Engineer: The target is an HTH marR-type domain-containing protein: MPQPKQRRTTAGTTTRGGAAGAVDYEALARFRYQLRTFLAFSEQAAKQAGLTPQQHQALLGIKGFVRPGPATVGDIARFLLVRHHSAVELVDRMVKLGLISRFADPEDGRRVLLKLTQKGERKLQSLSRKNVEELRRAASPALRRLLKSSSQPGES

The starting design is a 94-residue minibinder: MSEKKIAKEIIGYLFRAYDESELEGKPEEGKKDLEELLEFARKQDPKTVLKALDLLRKQVEKNPPKDMPPEEKKWLLKNIEEVKKILEKEEKEK

The predicted pose of the binder on its target:
Amino acid sequence: MPQPKQRRTTAGTTTRGGAAGAVDYEALARFRYQLRTFLAFSEQAAKQAGLTPQQHQALLGIKGFVRPGPATVGDIARFLLVRHHSAVELVDRMVKLGLISRFADPEDGRRVLLKLTQKGERKLQSLSRKNVEELRRAASPALRRLLKSSSQPGES
Amino acid sequence: MSEKKIAKEIIGYLFRAYDESELEGKPEEGKKDLEELLEFARKQDPKTVLKALDLLRKQVEKNPPKDMPPEEKKWLLKNIEEVKKILEKEEKEK
């Protein structure tokens, strides 16, 4: 009775968390799921605060994306990954809603610099605290788990 | 660095310091941003910095945005003048 030849599986390169380039699909899927649920949470919190998700993200971009700042409309377009004219329309609406204000750009008076009003700052602070807390609850642990299982030894 | 570029950098520090001190309740962080403003300014040509401060003062006084709160305008003018006084004193003592 012939027995099938067993091939030596020398693929010692397919060990979880032990070799360079090994992918922990379980941890990756868990992180991707937690990221999606975080984004959904963030959108709902913005809506409950009376903001569109884009308005919330524009506030965040104005506050933290450009350092040393201040942000221009072009910077907000880059942060949101939208065309410049879409950022202009968004900014115009947010100014009308009292969320941000404009200051003429000293380098080019045809452009404006953006900053938060007190109303915009209060909304951003509240939403940011909720977002960070939610990230700490689930997405941050899932990310840390993924990085550990996929890291090469000695990476920090 | 040009007068206009220096003015743009300075207003950025001032906006951040205002927000931290007056809107976020973090006066020590606001003070640190004002100190960073001074460090930035000291690396530039002194006469050009003084011109940039004058450009900003005139812009805030004569062409303030309609939507800027009066308390922010007052704060900006006060701190532009304070920074100017510090730098003028340092230049005089050289």

Where does it sit?

Analyst: Against target strands carrying Ser101 to Ala104, Leu113 and Lys115. Around them lie loops with Pro70 and Asp105 to Glu107, and helices with Lys63, Gln118 and Glu121. All structures and binding effects here are computed, not measured.

Engineer: Binder Glu24, in helix 1, forms a salt bridge with target Lys63 and lies against Glu121. Is Glu24Gln likely to hurt the interaction?

Analyst: No, it is predicted to help. Gln24 stays against target Glu121 and hydrogen-bonds to Gln125. Relief of repulsion between the glutamates probably outweighs losing the Lys63 bridge and another from binder Asp19 to target Lys115. This mutant becomes the template, the design that further mutations build on.

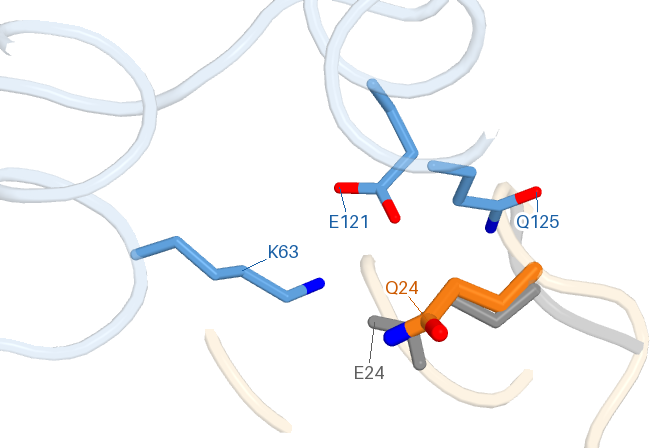
Glu24Gln, with the old side chain gray, the new one orange, and target Lys63, Glu121 and Gln125 blue. Only one of the repeated predictions is pictured each time, with dashes for its possible hydrogen bonds; some don't hold up in repeat predictions, and the text doesn't count them.

Engineer: Binder Ile11, in helix 1, rests on target Phe103. Evaluate Ile11Asp: better binder, worse or equivalent?

Analyst: A far worse binder, by prediction. No reliable bound arrangement emerges, probably because a carboxylate is costly to bury against an aromatic ring.

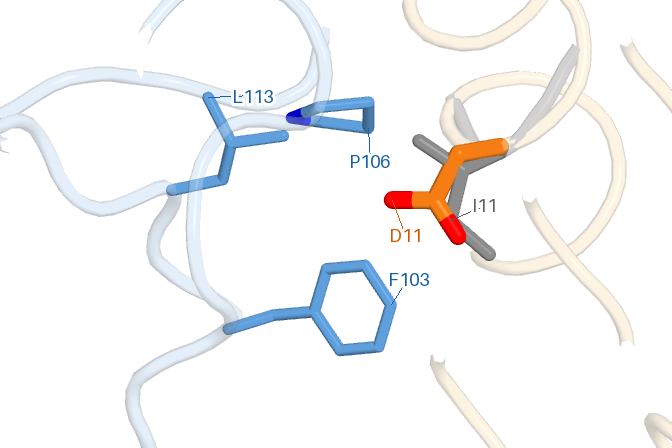
Ile11Asp with target Phe103, Pro106 and Leu113.

Engineer: Further along that helix, Leu23 touches target Gln118. Were the binder to carry Leu23Ser, how would it fare?

Analyst: Likely worse than the template. Ser23 makes no lasting contact, and seems too short and polar to replace leucine's packing.

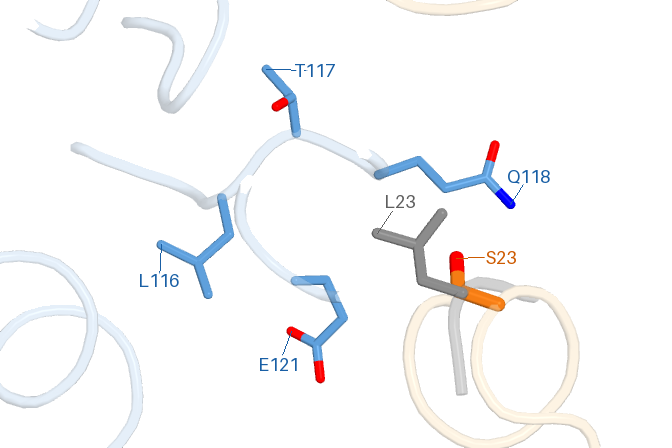
Leu23Ser with target Leu116, Thr117, Gln118 and Glu121.

Engineer: Lys66, in a binder loop, has no stable target contact. Imagine a mutant differing only by Lys66Gly. How would its affinity compare?

Analyst: Its predicted affinity is much higher, making it the template. Gly66 only grazes target Val95, but binder Asp67 now packs against target Arg102, and binder Ile11 against Pro106. Binder Lys8 trades its salt bridge with target Glu107 for packing, while binder Tyr13 leaves Pro68 and binder Arg16 escapes the like charge of Arg67. Glycine's backbone freedom may let the binder settle more closely.

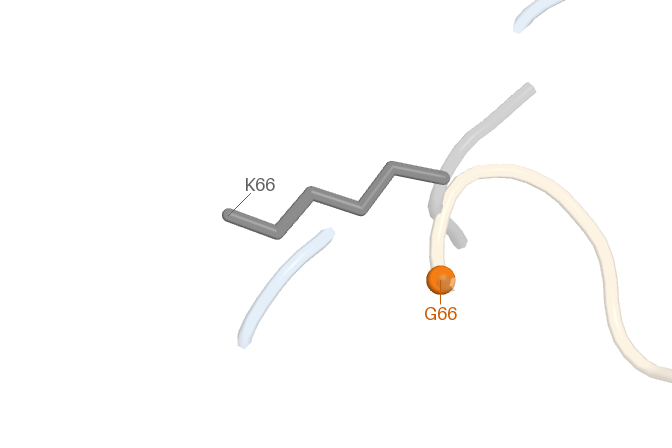
Lys66Gly in the binder.

Engineer: Gly66 has just that glancing contact with target Val95. Is it true that Gly66Pro would leave binding unaffected?

Analyst: No, modelled binding drops sharply. Pro66 holds no contact, binder Asp67 loses its packing and salt bridge with target Arg102, and binder Ile11 leaves Pro106. Proline's rigid ring plausibly prevents the loop shape that glycine allows.

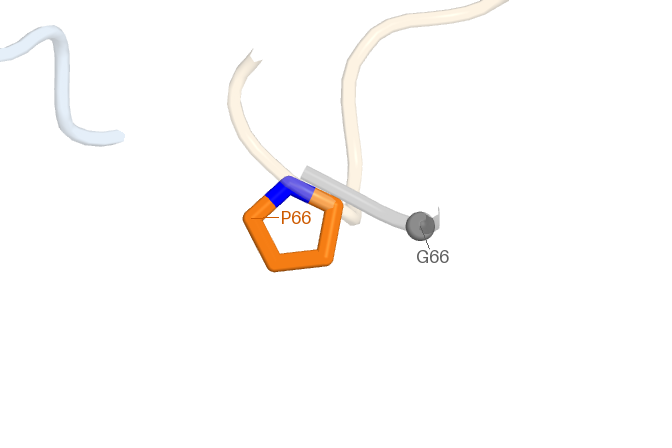
Gly66Pro in the binder.

Engineer: In binder helix 1, Lys8 touches target Asp105, Glu107 and Leu113, pairing with Asp105 but sitting near positive Arg111. Binder Gly12 brushes target Pro70, and Lys43 in binder helix 2 has no steady partner. Lys8Tyr/Gly12Ala/Lys43Ser would impair recognition: true?

Analyst: Not true; predicted recognition improves, and all three enter the template. Tyr8 lies against target Asp105 and Leu113, Ala12 meets Pro70, and Ser43 remains without a partner. Binder Lys5 gains a salt bridge to target Glu107. Added nonpolar packing and less repulsion from Arg111 could both contribute, but no single mutation can be credited.

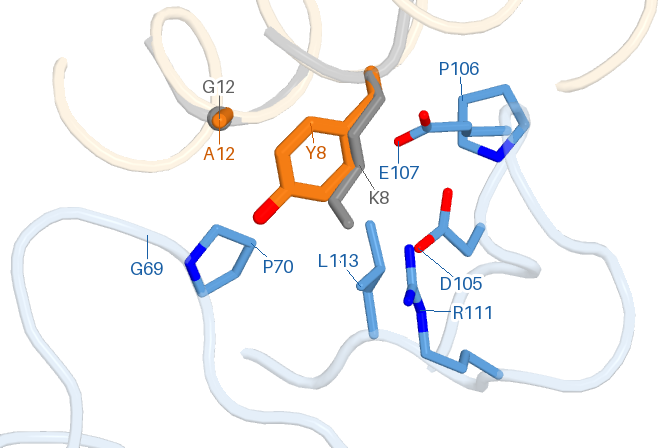
Lys8Tyr/Gly12Ala with target Pro70, Asp105, Glu107, Arg111 and Leu113.

Engineer: Binder Lys5, in helix 1, now both touches target Glu107 and pairs with its charge. Is Lys5His likely to hurt?

Analyst: No, the predicted interaction stays about the same. His5 packs against Glu107 and hydrogen-bonds to it, which may substitute for the salt bridge. The template keeps lysine.

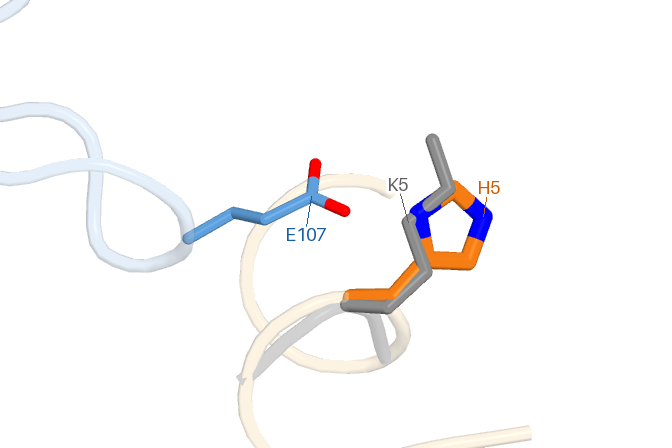
Lys5His with target Glu107.

Engineer: Phe15, in binder helix 1, contacts target Pro70, Phe103 and Lys115. Binder Leu23 now meets target Leu116, Gln118 and Glu121, and binder loop residue Asn63 hydrogen-bonds to the backbone of target Arg102. Is Phe15Val/Leu23Asn/Asn63Leu better, worse or equivalent?

Analyst: Far worse in the prediction, with no dependable placement on the target. Two large hydrophobic side chains and a hydrogen-bonding amide disappear together, so any of them could be responsible.

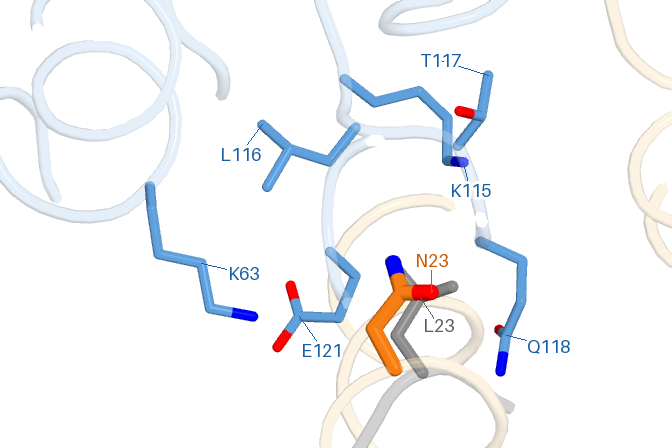
Leu23Asn with target Leu116, Gln118 and Glu121.

Engineer: Binder Ala12 rests on target Pro70, with Leu23 and Asn63 placed as just described. How would Ala12Ile/Leu23Ala/Asn63His fare against the template?

Analyst: Likely far worse. Ile12 still meets Pro70, and His63 keeps the backbone bond while touching target Phe103. Ala23 retains Gln118 and Glu121 but loses Leu116. Elsewhere, binder Phe15 leaves Pro70, binder Tyr18 leaves Lys115, and the Lys5 salt bridge breaks. Isoleucine may crowd Phe15 while alanine underfills position 23, though their effects cannot be separated.

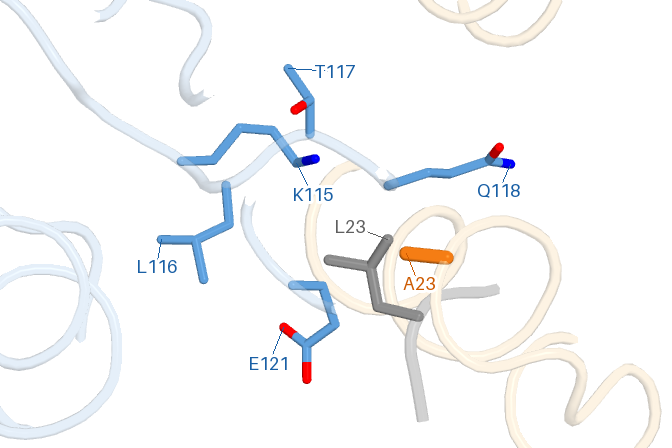
Leu23Ala with target Leu116, Gln118 and Glu121.

Engineer: Binder Tyr8 covers target Asp105 and Leu113. Imagine only Tyr8Gly changes. How would affinity compare?

Analyst: Expected affinity is lower. Gly8 merely skims the target loop from Asp105 to Glu107. Binder Ala12, Tyr18 and Leu23 lose packing, although binder Phe15 reaches target Leu113 and binder Pro64 gains a backbone hydrogen bond to Ala104. A substantial side chain here probably helps seat helix 1, and glycine may also loosen the helix itself.

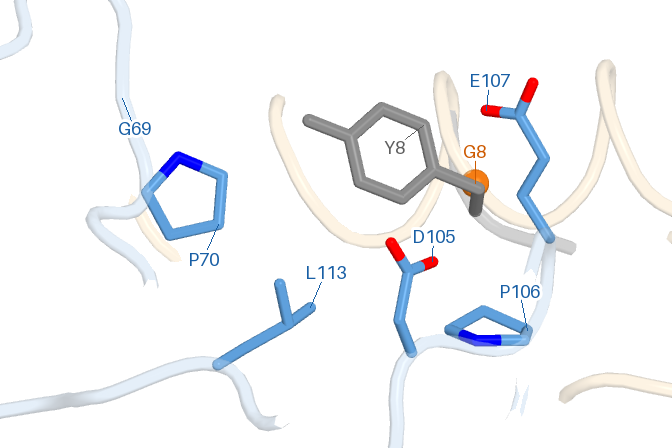
Tyr8Gly with target Asp105, Pro106, Glu107 and Leu113.

Engineer: Glu22, in binder helix 1, hardly reaches target Gln118. Would Glu22Gln leave binding unaffected?

Analyst: Yes, predicted binding is essentially unaffected. Gln22 makes the same faint contact, suggesting that charge matters little at this edge. The template keeps glutamate.

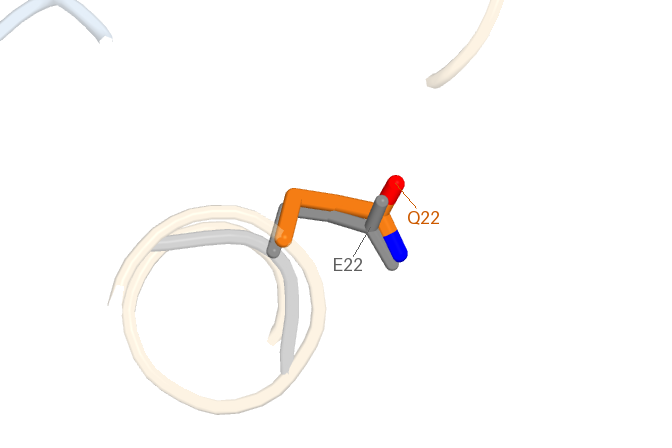
Glu22Gln in the binder.

Engineer: Binder Ile11 now sits against both target Phe103 and Pro106. Ile11Glu would impair recognition: true?

Analyst: True, computed recognition is severely impaired, and no convincing complex forms. Glutamate reaches further than aspartate but probably has the same problem, a charge in a nonpolar patch.

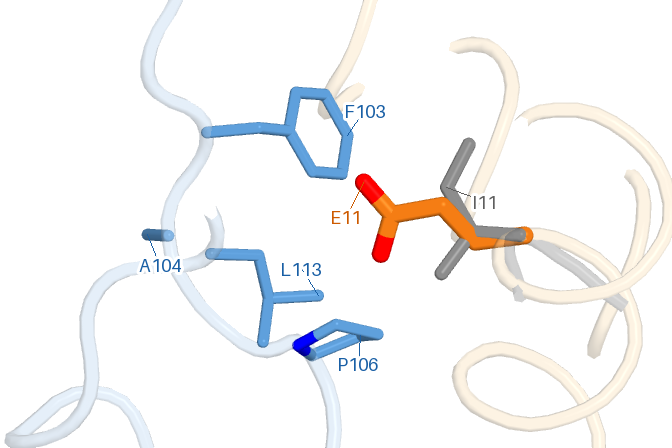
Ile11Glu with target Phe103, Ala104, Pro106 and Leu113.

Engineer: Glu72, in binder helix 4, hydrogen-bonds to target Ser101 and forms a salt bridge with Lys115. Is Glu72Lys likely to hurt?

Analyst: Yes, it is predicted to hurt badly, leaving the binder's position uncertain. Reversing the charge presumably turns attraction to Lys115 into repulsion and removes a hydrogen-bond acceptor for Ser101.

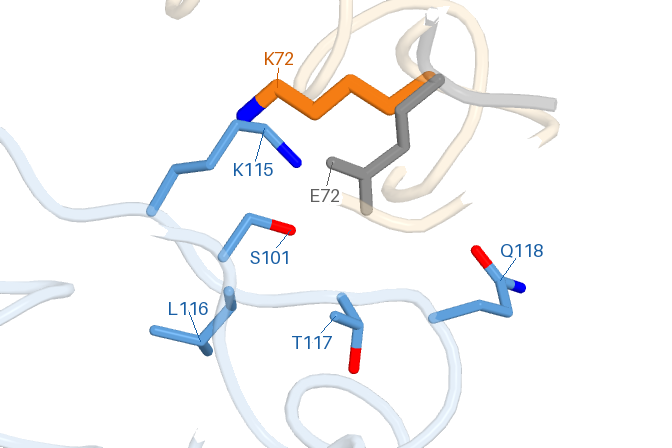
Glu72Lys with target Ser101, Lys115 and Thr117.

Engineer: Gln59, in binder helix 3, touches target Phe103 and hydrogen-bonds to the Ala104 backbone. Binder Leu23 contacts target Leu116, Gln118 and Glu121, and binder Gly66 grazes Val95. Evaluate Leu23Gln/Gln59Trp/Gly66Val: better, worse or equivalent?

Analyst: A much worse predicted binder, with no trustworthy bound structure. Glutamine makes position 23 polar, tryptophan may be too bulky to keep the backbone bond, and valine restricts the loop. The last fits the proline result, but the blame cannot be divided.

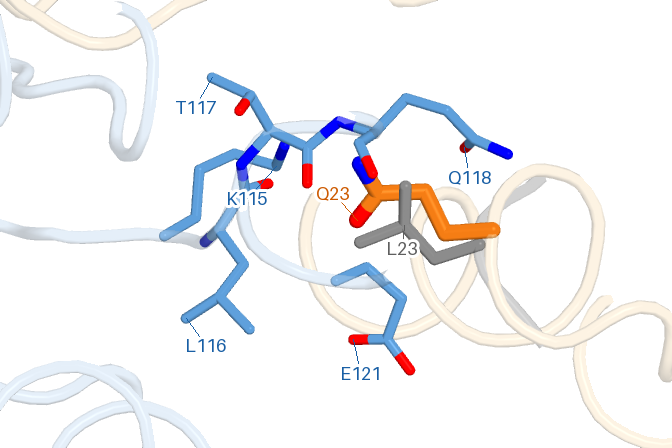
Leu23Gln with target Leu116, Gln118 and Glu121.

Engineer: Asp19, in binder helix 1, pairs with target Lys63 near negative Glu121. Binder Lys5 pairs with target Glu107, and Leu23 sits as before. Were the binder to carry Lys5Thr/Asp19Thr/Leu23Met, how would it fare?

Analyst: Likely much worse than the template. Thr5 hydrogen-bonds to Glu107, Thr19 only brushes target Lys63, Lys115 and Glu121, and Met23 exchanges target Leu116 for Thr117. Binder Glu72 also loses its bond to Ser101. Since histidine is tolerated at position 5 without a salt bridge, positions 19 and 23 are the likelier causes, though neither mutation is isolated.

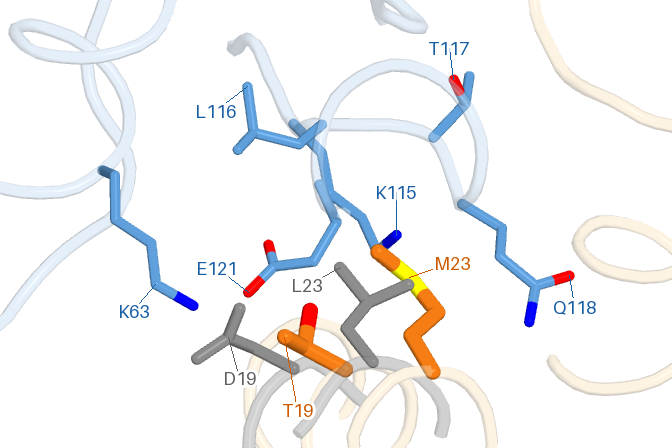
Asp19Thr/Leu23Met with target Lys63, Lys115, Leu116, Thr117 and Glu121.

Engineer: Binder Phe15 lies among target Pro70, Phe103 and Lys115. Imagine Phe15Ala alone. How would affinity compare?

Analyst: Predicted affinity is far lower, with no well-defined complex. A methyl group probably cannot fill the ring's space, which also fits the poor showing of the mutant containing Phe15Val.

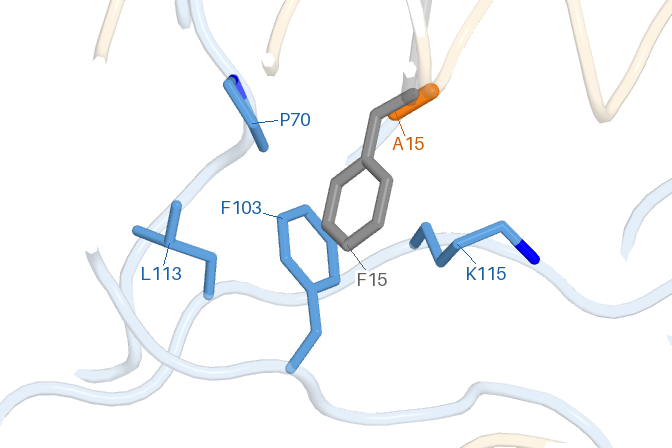
Phe15Ala with target Pro70, Phe103, Leu113 and Lys115.

Engineer: Which design comes out best overall?

Analyst: The template carrying Lys8Tyr/Gly12Ala/Glu24Gln/Lys43Ser/Lys66Gly. Its interface is confidently modelled, and it is predicted to bind far better than the start. Its sequence is: MSEKKIAYEIIAYLFRAYDESELQGKPEEGKKDLEELLEFARSQDPKTVLKALDLLRKQVEKNPPGDMPPEEKKWLLKNIEEVKKILEKEEKEK

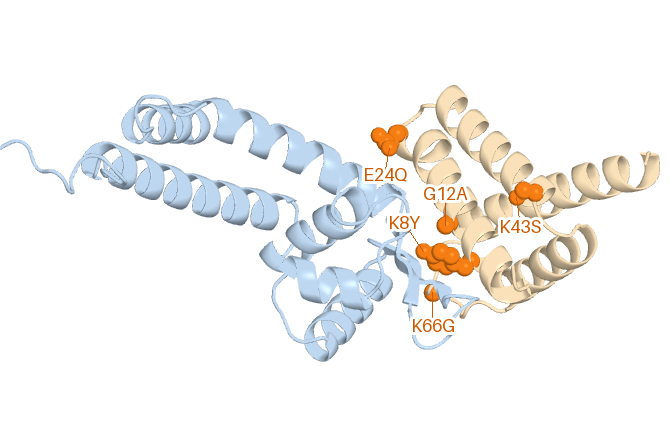
The whole final complex, with the target pale blue, the binder pale orange, and side chains that differ from the start as orange spheres.

Engineer: What does this target want from a binder?

Analyst: The predictions favor a hydrophobic center on target Phe103, with binder Ile11 also reaching Pro106 and the ring of binder Phe15 reaching Pro70 and Lys115. Binder Leu56, Gln59, Val60 and Met68 complete the cover over Phe103. Along helix 1, they favor a large side chain such as tyrosine at 8, leucine at 23 and neutral glutamine at 24, near target Glu121. Small alanine appears to suit 12, though that evidence comes from combined mutations.

They also favor glycine at binder position 66, which seems to let Asp67 engage target Arg102, and an acid at 72 facing target Lys115. Binder Asp19 may be worth keeping for target Lys63, while position 5 tolerates histidine and 22 glutamine. The changes to avoid are an acid at 11, a small side chain at 15, glycine at 8, a short polar residue at 23, proline at 66 and a positive charge at 72.